Scientist: The target is a YopX protein domain-containing protein from Eubacteriales.

Target sequence: MSVSGNIPSRKGFYVGDICYVLGDELYHNVWGKWYGYKDGIFKDPKTHLHFAVAGTAYGDGCYLGNDGSEFPVDAGVIGLVPLELVGKYDGLEYGKVVEVPGIAYFKSEGGKFEVELPNGEDLLIDTEG

Starting minibinder: MDEELLRLVAEFIRNARRGRRSGRKMRAILRRAARLGNIELAREVFRVYREMRRRRREERKRR

Computed backbone of the complex, before any changes:
């Protein structure tokens, strides 16, 4: 229903569909097997870092952020991923990357995403359109 | 095999072939497969869907 929380990183953050950036083990063995592919904020047991993920209002699509960024979605979700957890670096081009360490805030409710990034940006993605 | 899961996969394939939004249906399949303890089926469905999406992007590049 609603997902919100703070996520730290020492390297920065990716915002976008997590299918483009999470390696198979984190995607299927952690998010899938242990957490049931659910909306939420989840811990990677290897690094103890957290990532966030929530469903978009219409599943797949290309959604627009308030800053003009485009967010293609192939797995029906948008998330917030510390750069330490990226396993597929070619996928970073499909989302927004902020290489600033710190704490980011993620909130998703009803397909509306709010992300406060440590560079001072507030990103809003309304997938309800 | 679970009947409901087979039905979901069939509907998912039909929608994906039509170019319809299928990510929500994929997640439903993945969640059910995980509940049944069959993460390998979830991996396979995910792989097939991602391949279908890549092929459609390549077709659009050809024009």
């Amino acid at each position: 229903m609603s997902v919100s929380g703070n996520i730290p990183s020492r390297k920065g953050f990716y915002v976008g569909d997590i299918c483009y950036v999470l390696g198979d083990e984190l995607y299927h063995n952690v998010w899938g097997k242990w957490y049931g592919y659910k909306d939420g904020i989840f811990k990677d047991p290897k690094t103890h870092l957290h990532f966030a993920v929530a469903g978009t209002a219409y599943g797949d699509g290309c959604y627009l952020g308030n800053d003009g960024s485009e967010f293609p979605v192939d797995a029906g979700v948008i998330g917030l991923v510390p750069l330490e957890l990226v396993g597929k670096y070619d996928g970073l081009e499909y989302g927004k990357v902020v290489e600033v360490p710190g704490i980011a805030y993620f909130k998703s409710e009803g397909g509306k995403f709010e992300v406060e990034l440590p560079n001072g940006e507030d990103l809003l993605i309304d997938t309800e359109g | 095999m679970d009947e409901e899961l087979l039905r979901l996969v069939a509907e998912f394939i039909r929608n994906a072939r039509r170019g319809r939004r299928s990510g929500r249906k994929m997640r439903a399949i993945l969640r059910r497969a995980a509940r049944l303890g069959n993460i390998e089926l979830a991996r396979e469905v995910f792989r097939v869907y991602r391949e279908m999406r890549r092929r459609r992007r390549e077709e659009r590049k050809r024009r």

Colleague: Every structure and binding outcome here is predicted, not measured.

Scientist: Does the binder's Leu30→Ala mutant show enhanced affinity over the starting design?

Colleague: No, predicted affinity is diminished. Leu30, in helix 2, rests against the target's Tyr37, and with alanine no reliable bound pose emerges. A methyl group is probably too short to cover that ring. The starting design remains the parent sequence, which changes only if a mutant beats it.

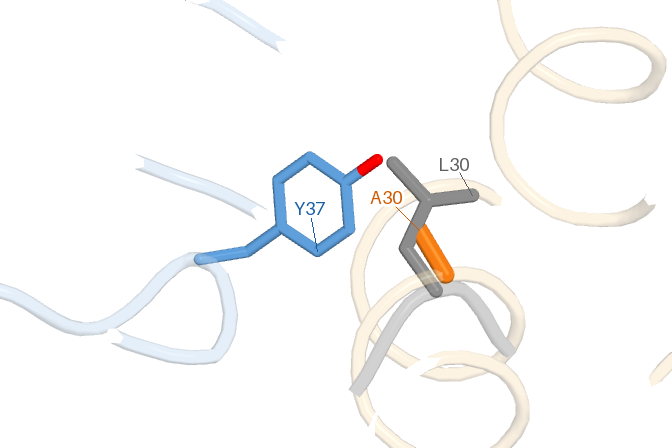
Leu30→Ala beside target Tyr37, with the old side chain gray, the new one orange and target residues blue. Here and below, any dashes link polar atoms that lie close in one sampled model; the text goes by what most predictions agree on, which may be fewer bonds.

Scientist: Give me a call on Tyr49→Leu: keep, cut, or indifferent?

Colleague: Cut; predicted binding worsens. Tyr49, in helix 3, touches the target's Asp60 and hydrogen-bonds to it. Leucine has no polar group to offer a carboxylate, which may be why the binder's placement becomes uncertain.

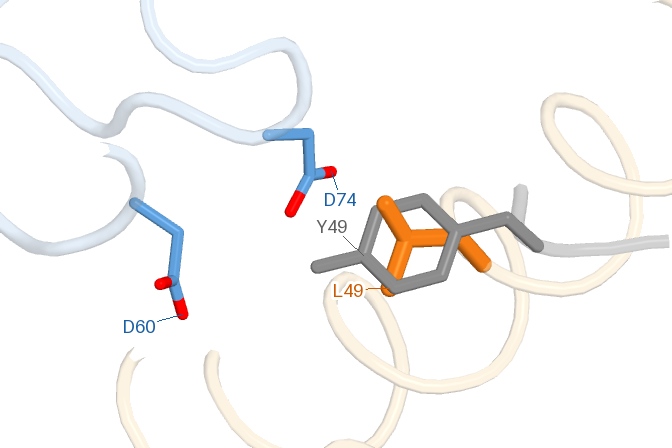
Tyr49→Leu with target Asp60 and Asp74.

Scientist: Do Phe46→Lys and Tyr49→Met together weaken or strengthen binding?

Colleague: They weaken it in the prediction, leaving no clear pose. Phe46, in helix 3, nestles against the target's Cys19, Tyr27 and His28. Lysine brings charge to that patch, while methionine gives up the hydrogen bond to target Asp60. Either could be responsible.

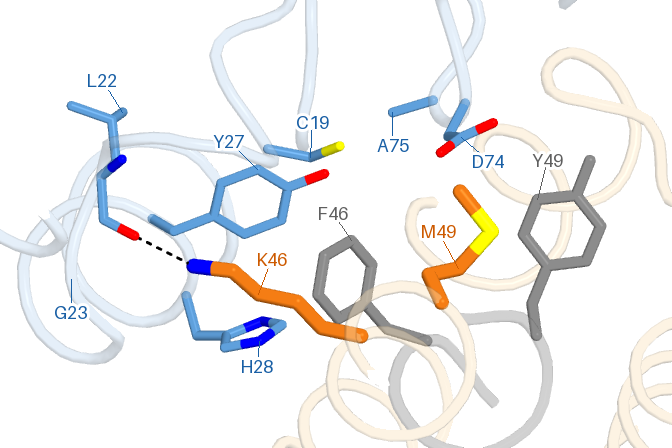
Phe46→Lys and Tyr49→Met with target Cys19, Tyr27, His28 and Asp74.

Scientist: Would ordering Ala42→Asn give me a better binder than I have now?

Colleague: No, a worse one is expected. Ala42, in helix 3, lies against the target's Tyr37. The mutant has no convincing pose, perhaps because a larger, polar side chain fits poorly beside that ring.

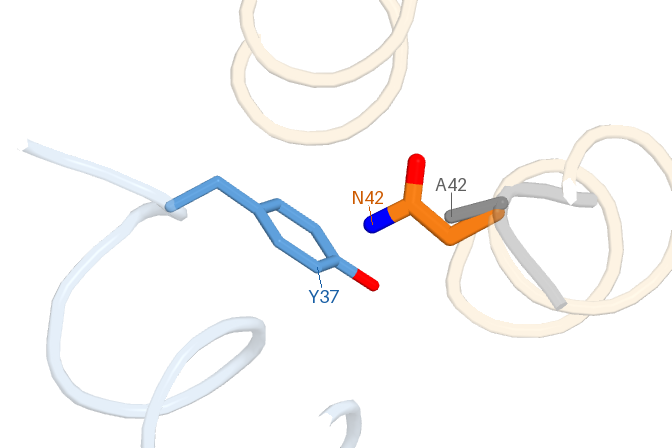
Ala42→Asn laid onto the parent's pose, beside target Tyr37.

Scientist: Does Tyr49→His show enhanced affinity over the parent sequence?

Colleague: Yes, predicted affinity is enhanced, so His49 carries forward. Histidine keeps the hydrogen bond to target Asp60 and adds one to the backbone of target Asp74. Its compact ring, with two nitrogens, seems suited to bridging these loops. That apparently outweighs the packing lost between binder Arg21 and target Asp60, and between binder Arg50 and target Tyr20.

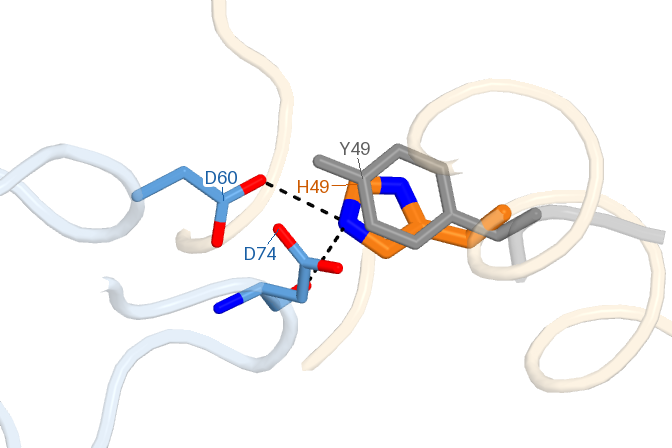
Tyr49→His with target Asp60 and Asp74.

Scientist: What's your call on Leu30→Phe with Arg50→Tyr: keep, cut, or indifferent?

Colleague: Cut; modelled binding worsens sharply, with no dependable pose. Leu30 meets target Tyr37, where phenylalanine may be too bulky. Arg50, in helix 3, touches target Cys19 and hydrogen-bonds to its backbone. Tyrosine removes a positive charge near target Lys88 but may sacrifice that bond. The swaps' effects can't be separated.

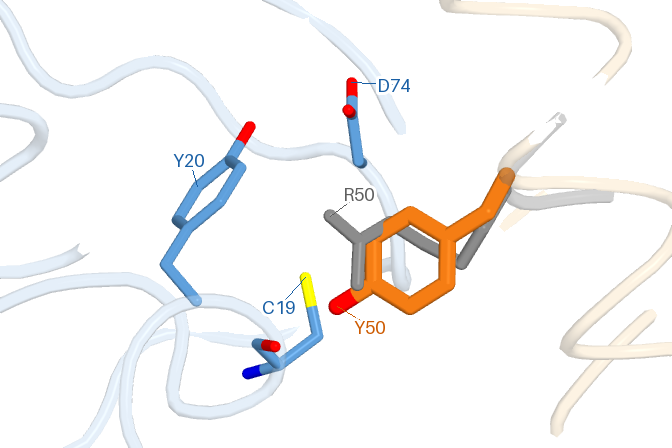
Arg50→Tyr laid onto the parent's pose, with target Cys19, Tyr20 and Asp74.

Scientist: Does Phe46→Met weaken or strengthen binding?

Colleague: It greatly weakens predicted binding. Methionine is hydrophobic too, yet the binder no longer docks convincingly. The target's Cys19, Tyr27 and His28 probably favor a flat, rigid ring over a flexible chain.

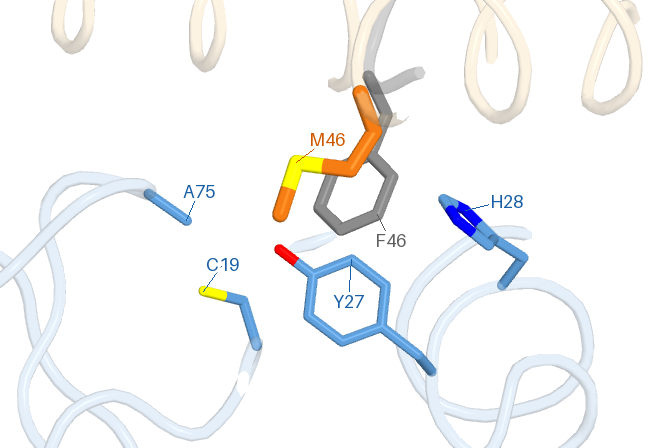
Phe46→Met with target Cys19, Tyr27, His28 and Ala75.

Scientist: Would ordering Arg27→Glu with Ala42→Ile give me a better binder?

Colleague: No, the prediction is a much worse one, with no clear pose. Arg27, in helix 2, forms a salt bridge with the target's Asp39, bonds to its Tyr37 backbone and touches its Val77. Glutamate would likely repel that aspartate, and isoleucine could crowd that tyrosine, but neither swap is isolated.

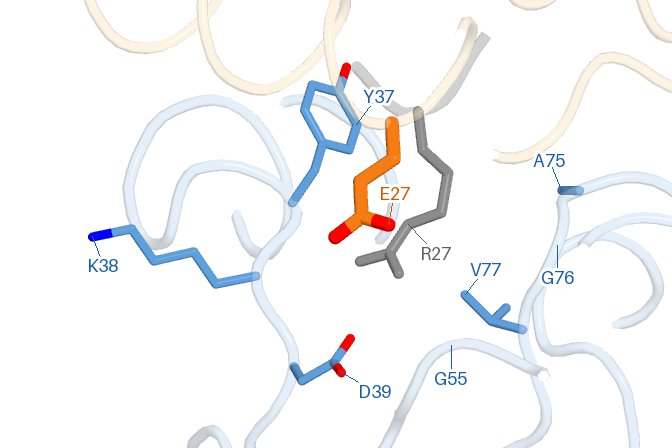
Arg27→Glu laid onto the parent's pose, with target Tyr37, Asp39 and Val77.

Scientist: Does Arg57→Glu enhance affinity over the parent sequence?

Colleague: No, computed affinity is greatly diminished, and the pose becomes unreliable. Arg57, in helix 3, makes a salt bridge with target Asp74. Reversing the charge presumably turns attraction into repulsion.

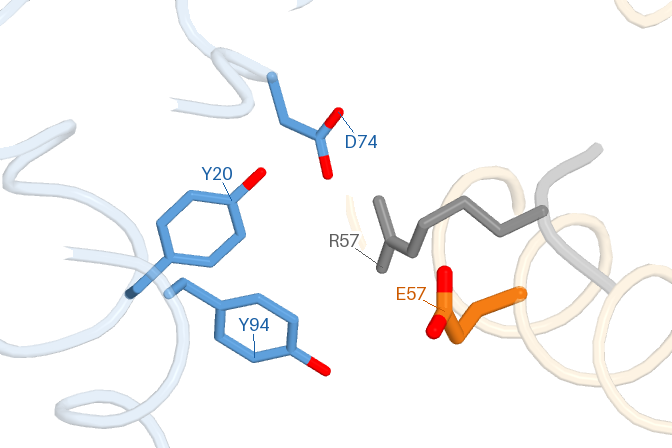
Arg57→Glu with target Tyr20, Asp74 and Tyr94.

Scientist: Ile39→Leu with Phe46→Ser: keep, cut, or indifferent?

Colleague: Cut; predicted binding is far worse, with no settled placement. Ile39, in helix 3, sits against the target's Gly32, Lys33 and Tyr37, and leucine changes its branching. Serine removes the ring at position 46, a plausible culprit given the methionine result, though leucine may contribute.

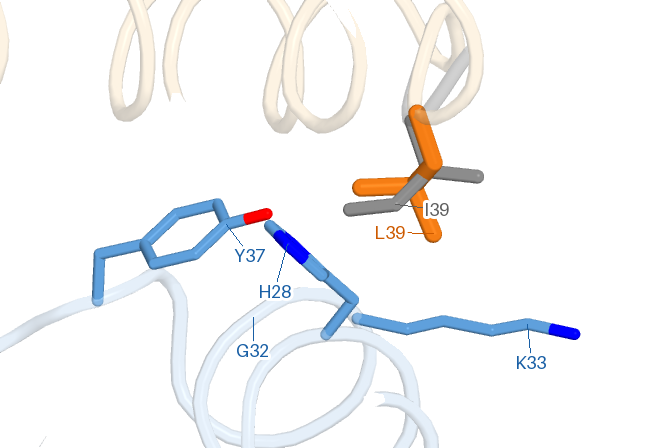
Ile39→Leu with target His28, Gly32, Lys33 and Tyr37.

Scientist: Does Ile39→Ala weaken or strengthen binding?

Colleague: It weakens modelled binding. The binder still docks, but alanine makes no lasting contact, probably being too short to reach the target's Gly32, Lys33 and Tyr37. A salt bridge between binder Arg31 and target Asp39 also disappears.

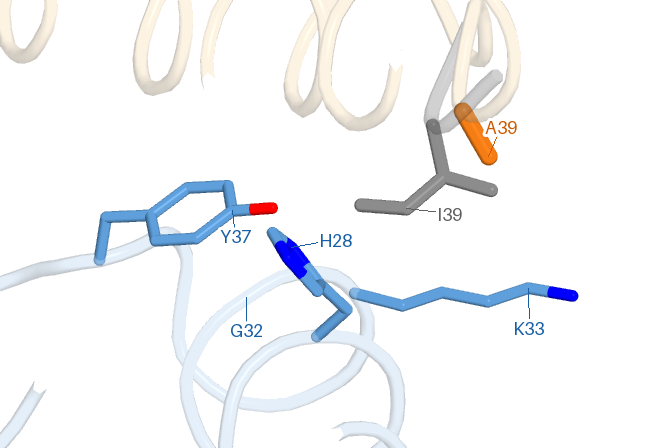
Ile39→Ala with target His28, Gly32, Lys33 and Tyr37.

Scientist: Would ordering Ile39→Ala together with Arg43→Met give me a better binder?

Colleague: No, a far worse one is predicted. Arg43, in helix 3, leans on target His28. Ile39→Ala alone retains a pose and this pair does not, which suggests that the arginine matters, at least once Ile39 is trimmed.

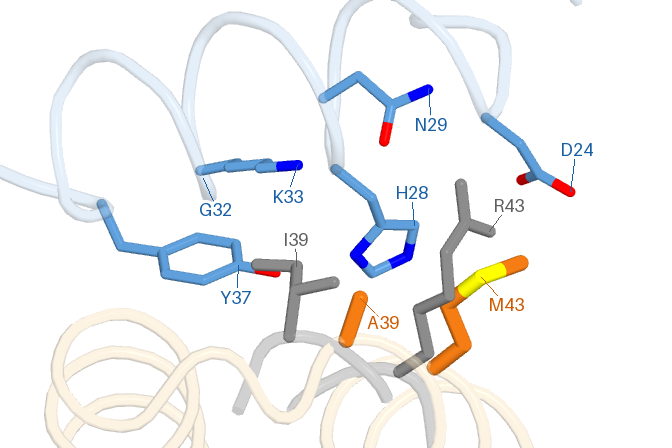
Ile39→Ala and Arg43→Met with target Asp24, His28, Asn29 and Tyr37.

Scientist: Does the Gly23→His mutant show enhanced affinity?

Colleague: No, predicted affinity falls steeply. Gly23, in helix 2, hydrogen-bonds through its backbone to target Asp60. Such a close approach may leave no room for a ring, which would explain the uncertain docking.

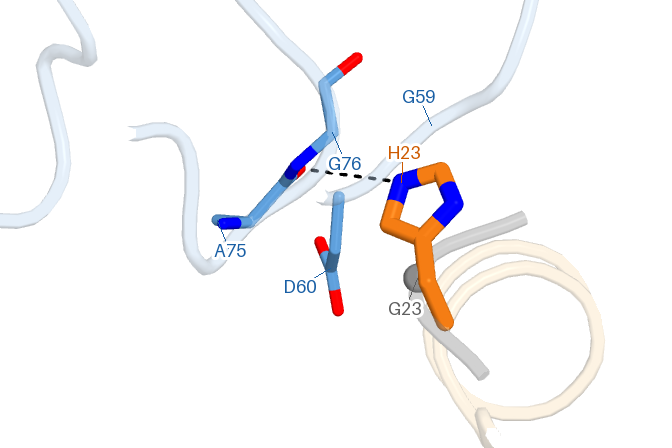
Gly23→His with target Gly59, Asp60, Ala75 and Gly76.

Scientist: Give me a call on His49→Lys: keep, cut, or indifferent?

Colleague: Cut; computed binding is much worse, without a trustworthy pose. His49 bonds to the target's Asp60 and the backbone of its Asp74. Lysine's charge ought to suit those acids, so the ring's hydrogen-bond geometry seems to matter more than charge here.

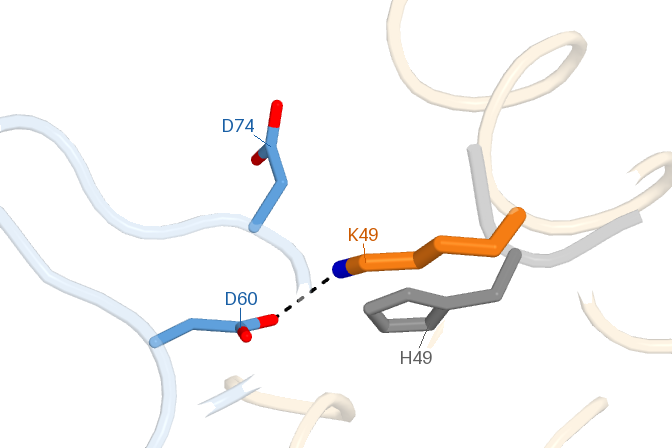
His49→Lys with target Asp60 and Asp74.

Scientist: Does Ala16→Val weaken or strengthen binding?

Colleague: It strengthens predicted binding, and Val16 joins the parent sequence. Neither residue at this helix 1 position makes steady contact with the target, so contacts don't explain the gain. Valine might improve the binder's internal packing.

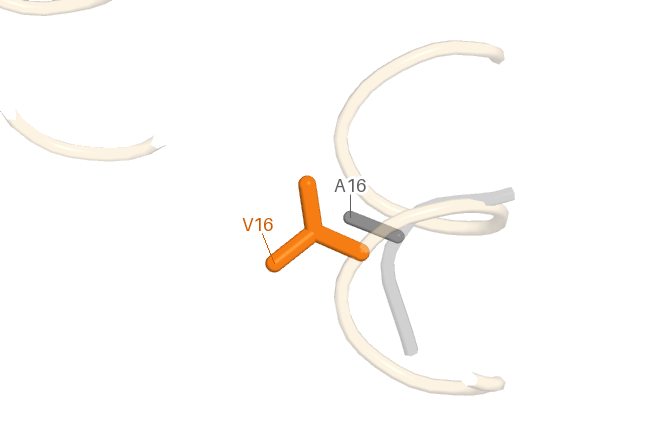
Ala16→Val, with no target residue close enough to draw.

Scientist: Would ordering Ile29→Val give me a better binder than I have now?

Colleague: Yes, a better one is expected, so Val29 stays. Neither side chain engages the target from this helix 2 position. Elsewhere, binder Arg24 now touches target Gly59, and binder Arg53 touches target Asp60. The smaller residue may let the helices settle differently.

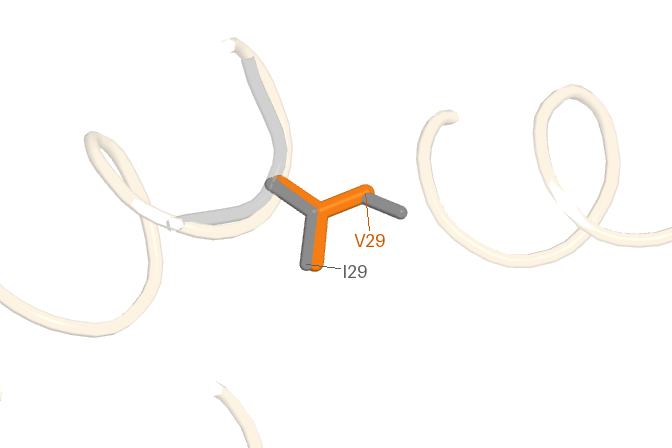
Ile29→Val, with no target residue close enough to draw.

Scientist: Does Ala42→Phe with Arg53→Gln enhance affinity over the parent sequence?

Colleague: No, modelled affinity is much diminished, and no clear pose remains. Arg53, in helix 3, lies against the target's Asp60 and Asp74, forming salt bridges that neutral glutamine cannot. Phenylalanine may also collide with target Tyr37. Either swap, or both, could cause the drop.

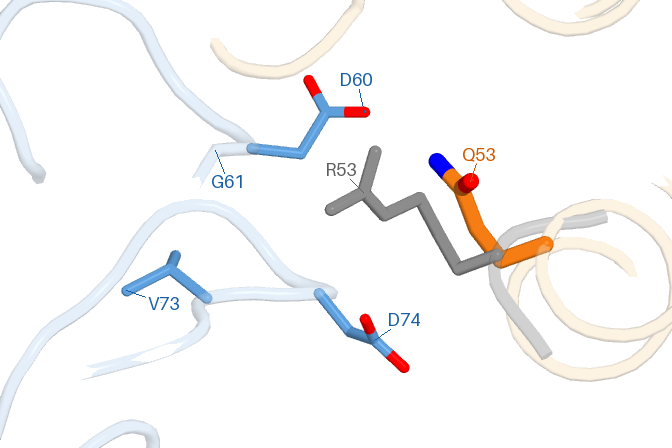
Arg53→Gln laid onto the parent's pose, with target Asp60 and Asp74.

Scientist: Your call on Gly23→Ser with Arg53→Lys: keep, cut, or indifferent?

Colleague: Keep both; predicted binding improves. Ser23 retains the backbone bond to target Asp60, adds hydrogen bonds to that residue's side chain and backbone, and nestles against it and target Ala75. Serine apparently fits where histidine does not. Lys53 still touches target Asp60 and Asp74 but forms a salt bridge only with Asp60. Binder Arg21 gains bonds to the backbones of target Tyr58 and Asp60, while binder Arg27 trades contact with target Gly76 for Trp31. Neither swap can be credited alone.

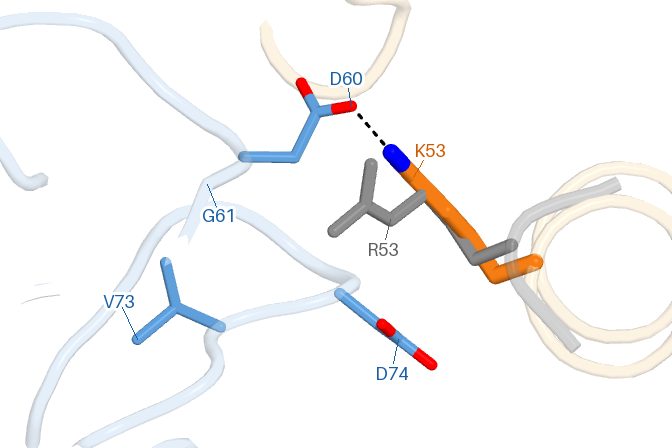
Arg53→Lys with target Asp60, Gly61, Val73 and Asp74.

Scientist: Which design is best overall?

Colleague: The one carrying Ala16→Val, Gly23→Ser, Ile29→Val, Tyr49→His and Arg53→Lys. It is predicted to bind far better than the start, with a confidently modelled interface.

Final sequence: MDEELLRLVAEFIRNVRRGRRSSRKMRAVLRRAARLGNIELAREVFRVHREMKRRRREERKRR

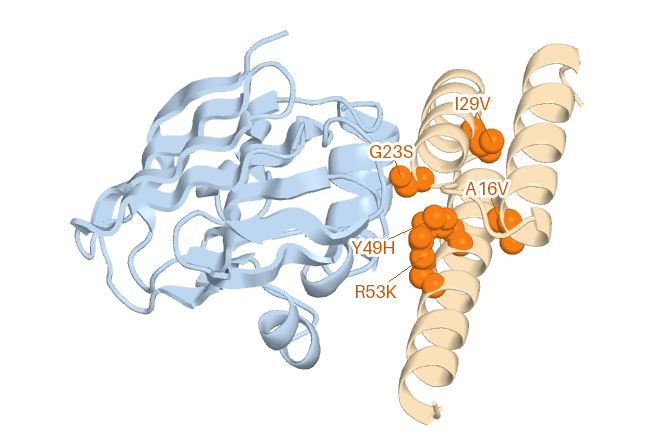
The final complex, with the target pale blue, the binder pale orange and side chains that differ from the start as orange spheres.

Scientist: So what does this target want from a binder?

Colleague: The predictions favor polar partners for its acidic loops. Around target Asp60 and Asp74, that means a small residue such as serine at binder position 23, histidine at 49, which in the final design bonds only to the Asp74 backbone, and positive charges at 50, 53 and 57. Binder Arg27 likewise pairs with target Asp39.

They also favor closely fitted packing: binder Leu30, Ile39 and a small Ala42 around target Tyr37, an aromatic Phe46 against target Cys19, Tyr27 and His28, and Arg43 alongside that histidine. Valines at 16 and 29 appear to help indirectly.

They disfavor acidic residues facing the target's aspartates, shortening 30 or 39 to alanine, losing the ring at 46, bulk at 23 or 42, and leucine or lysine at 49.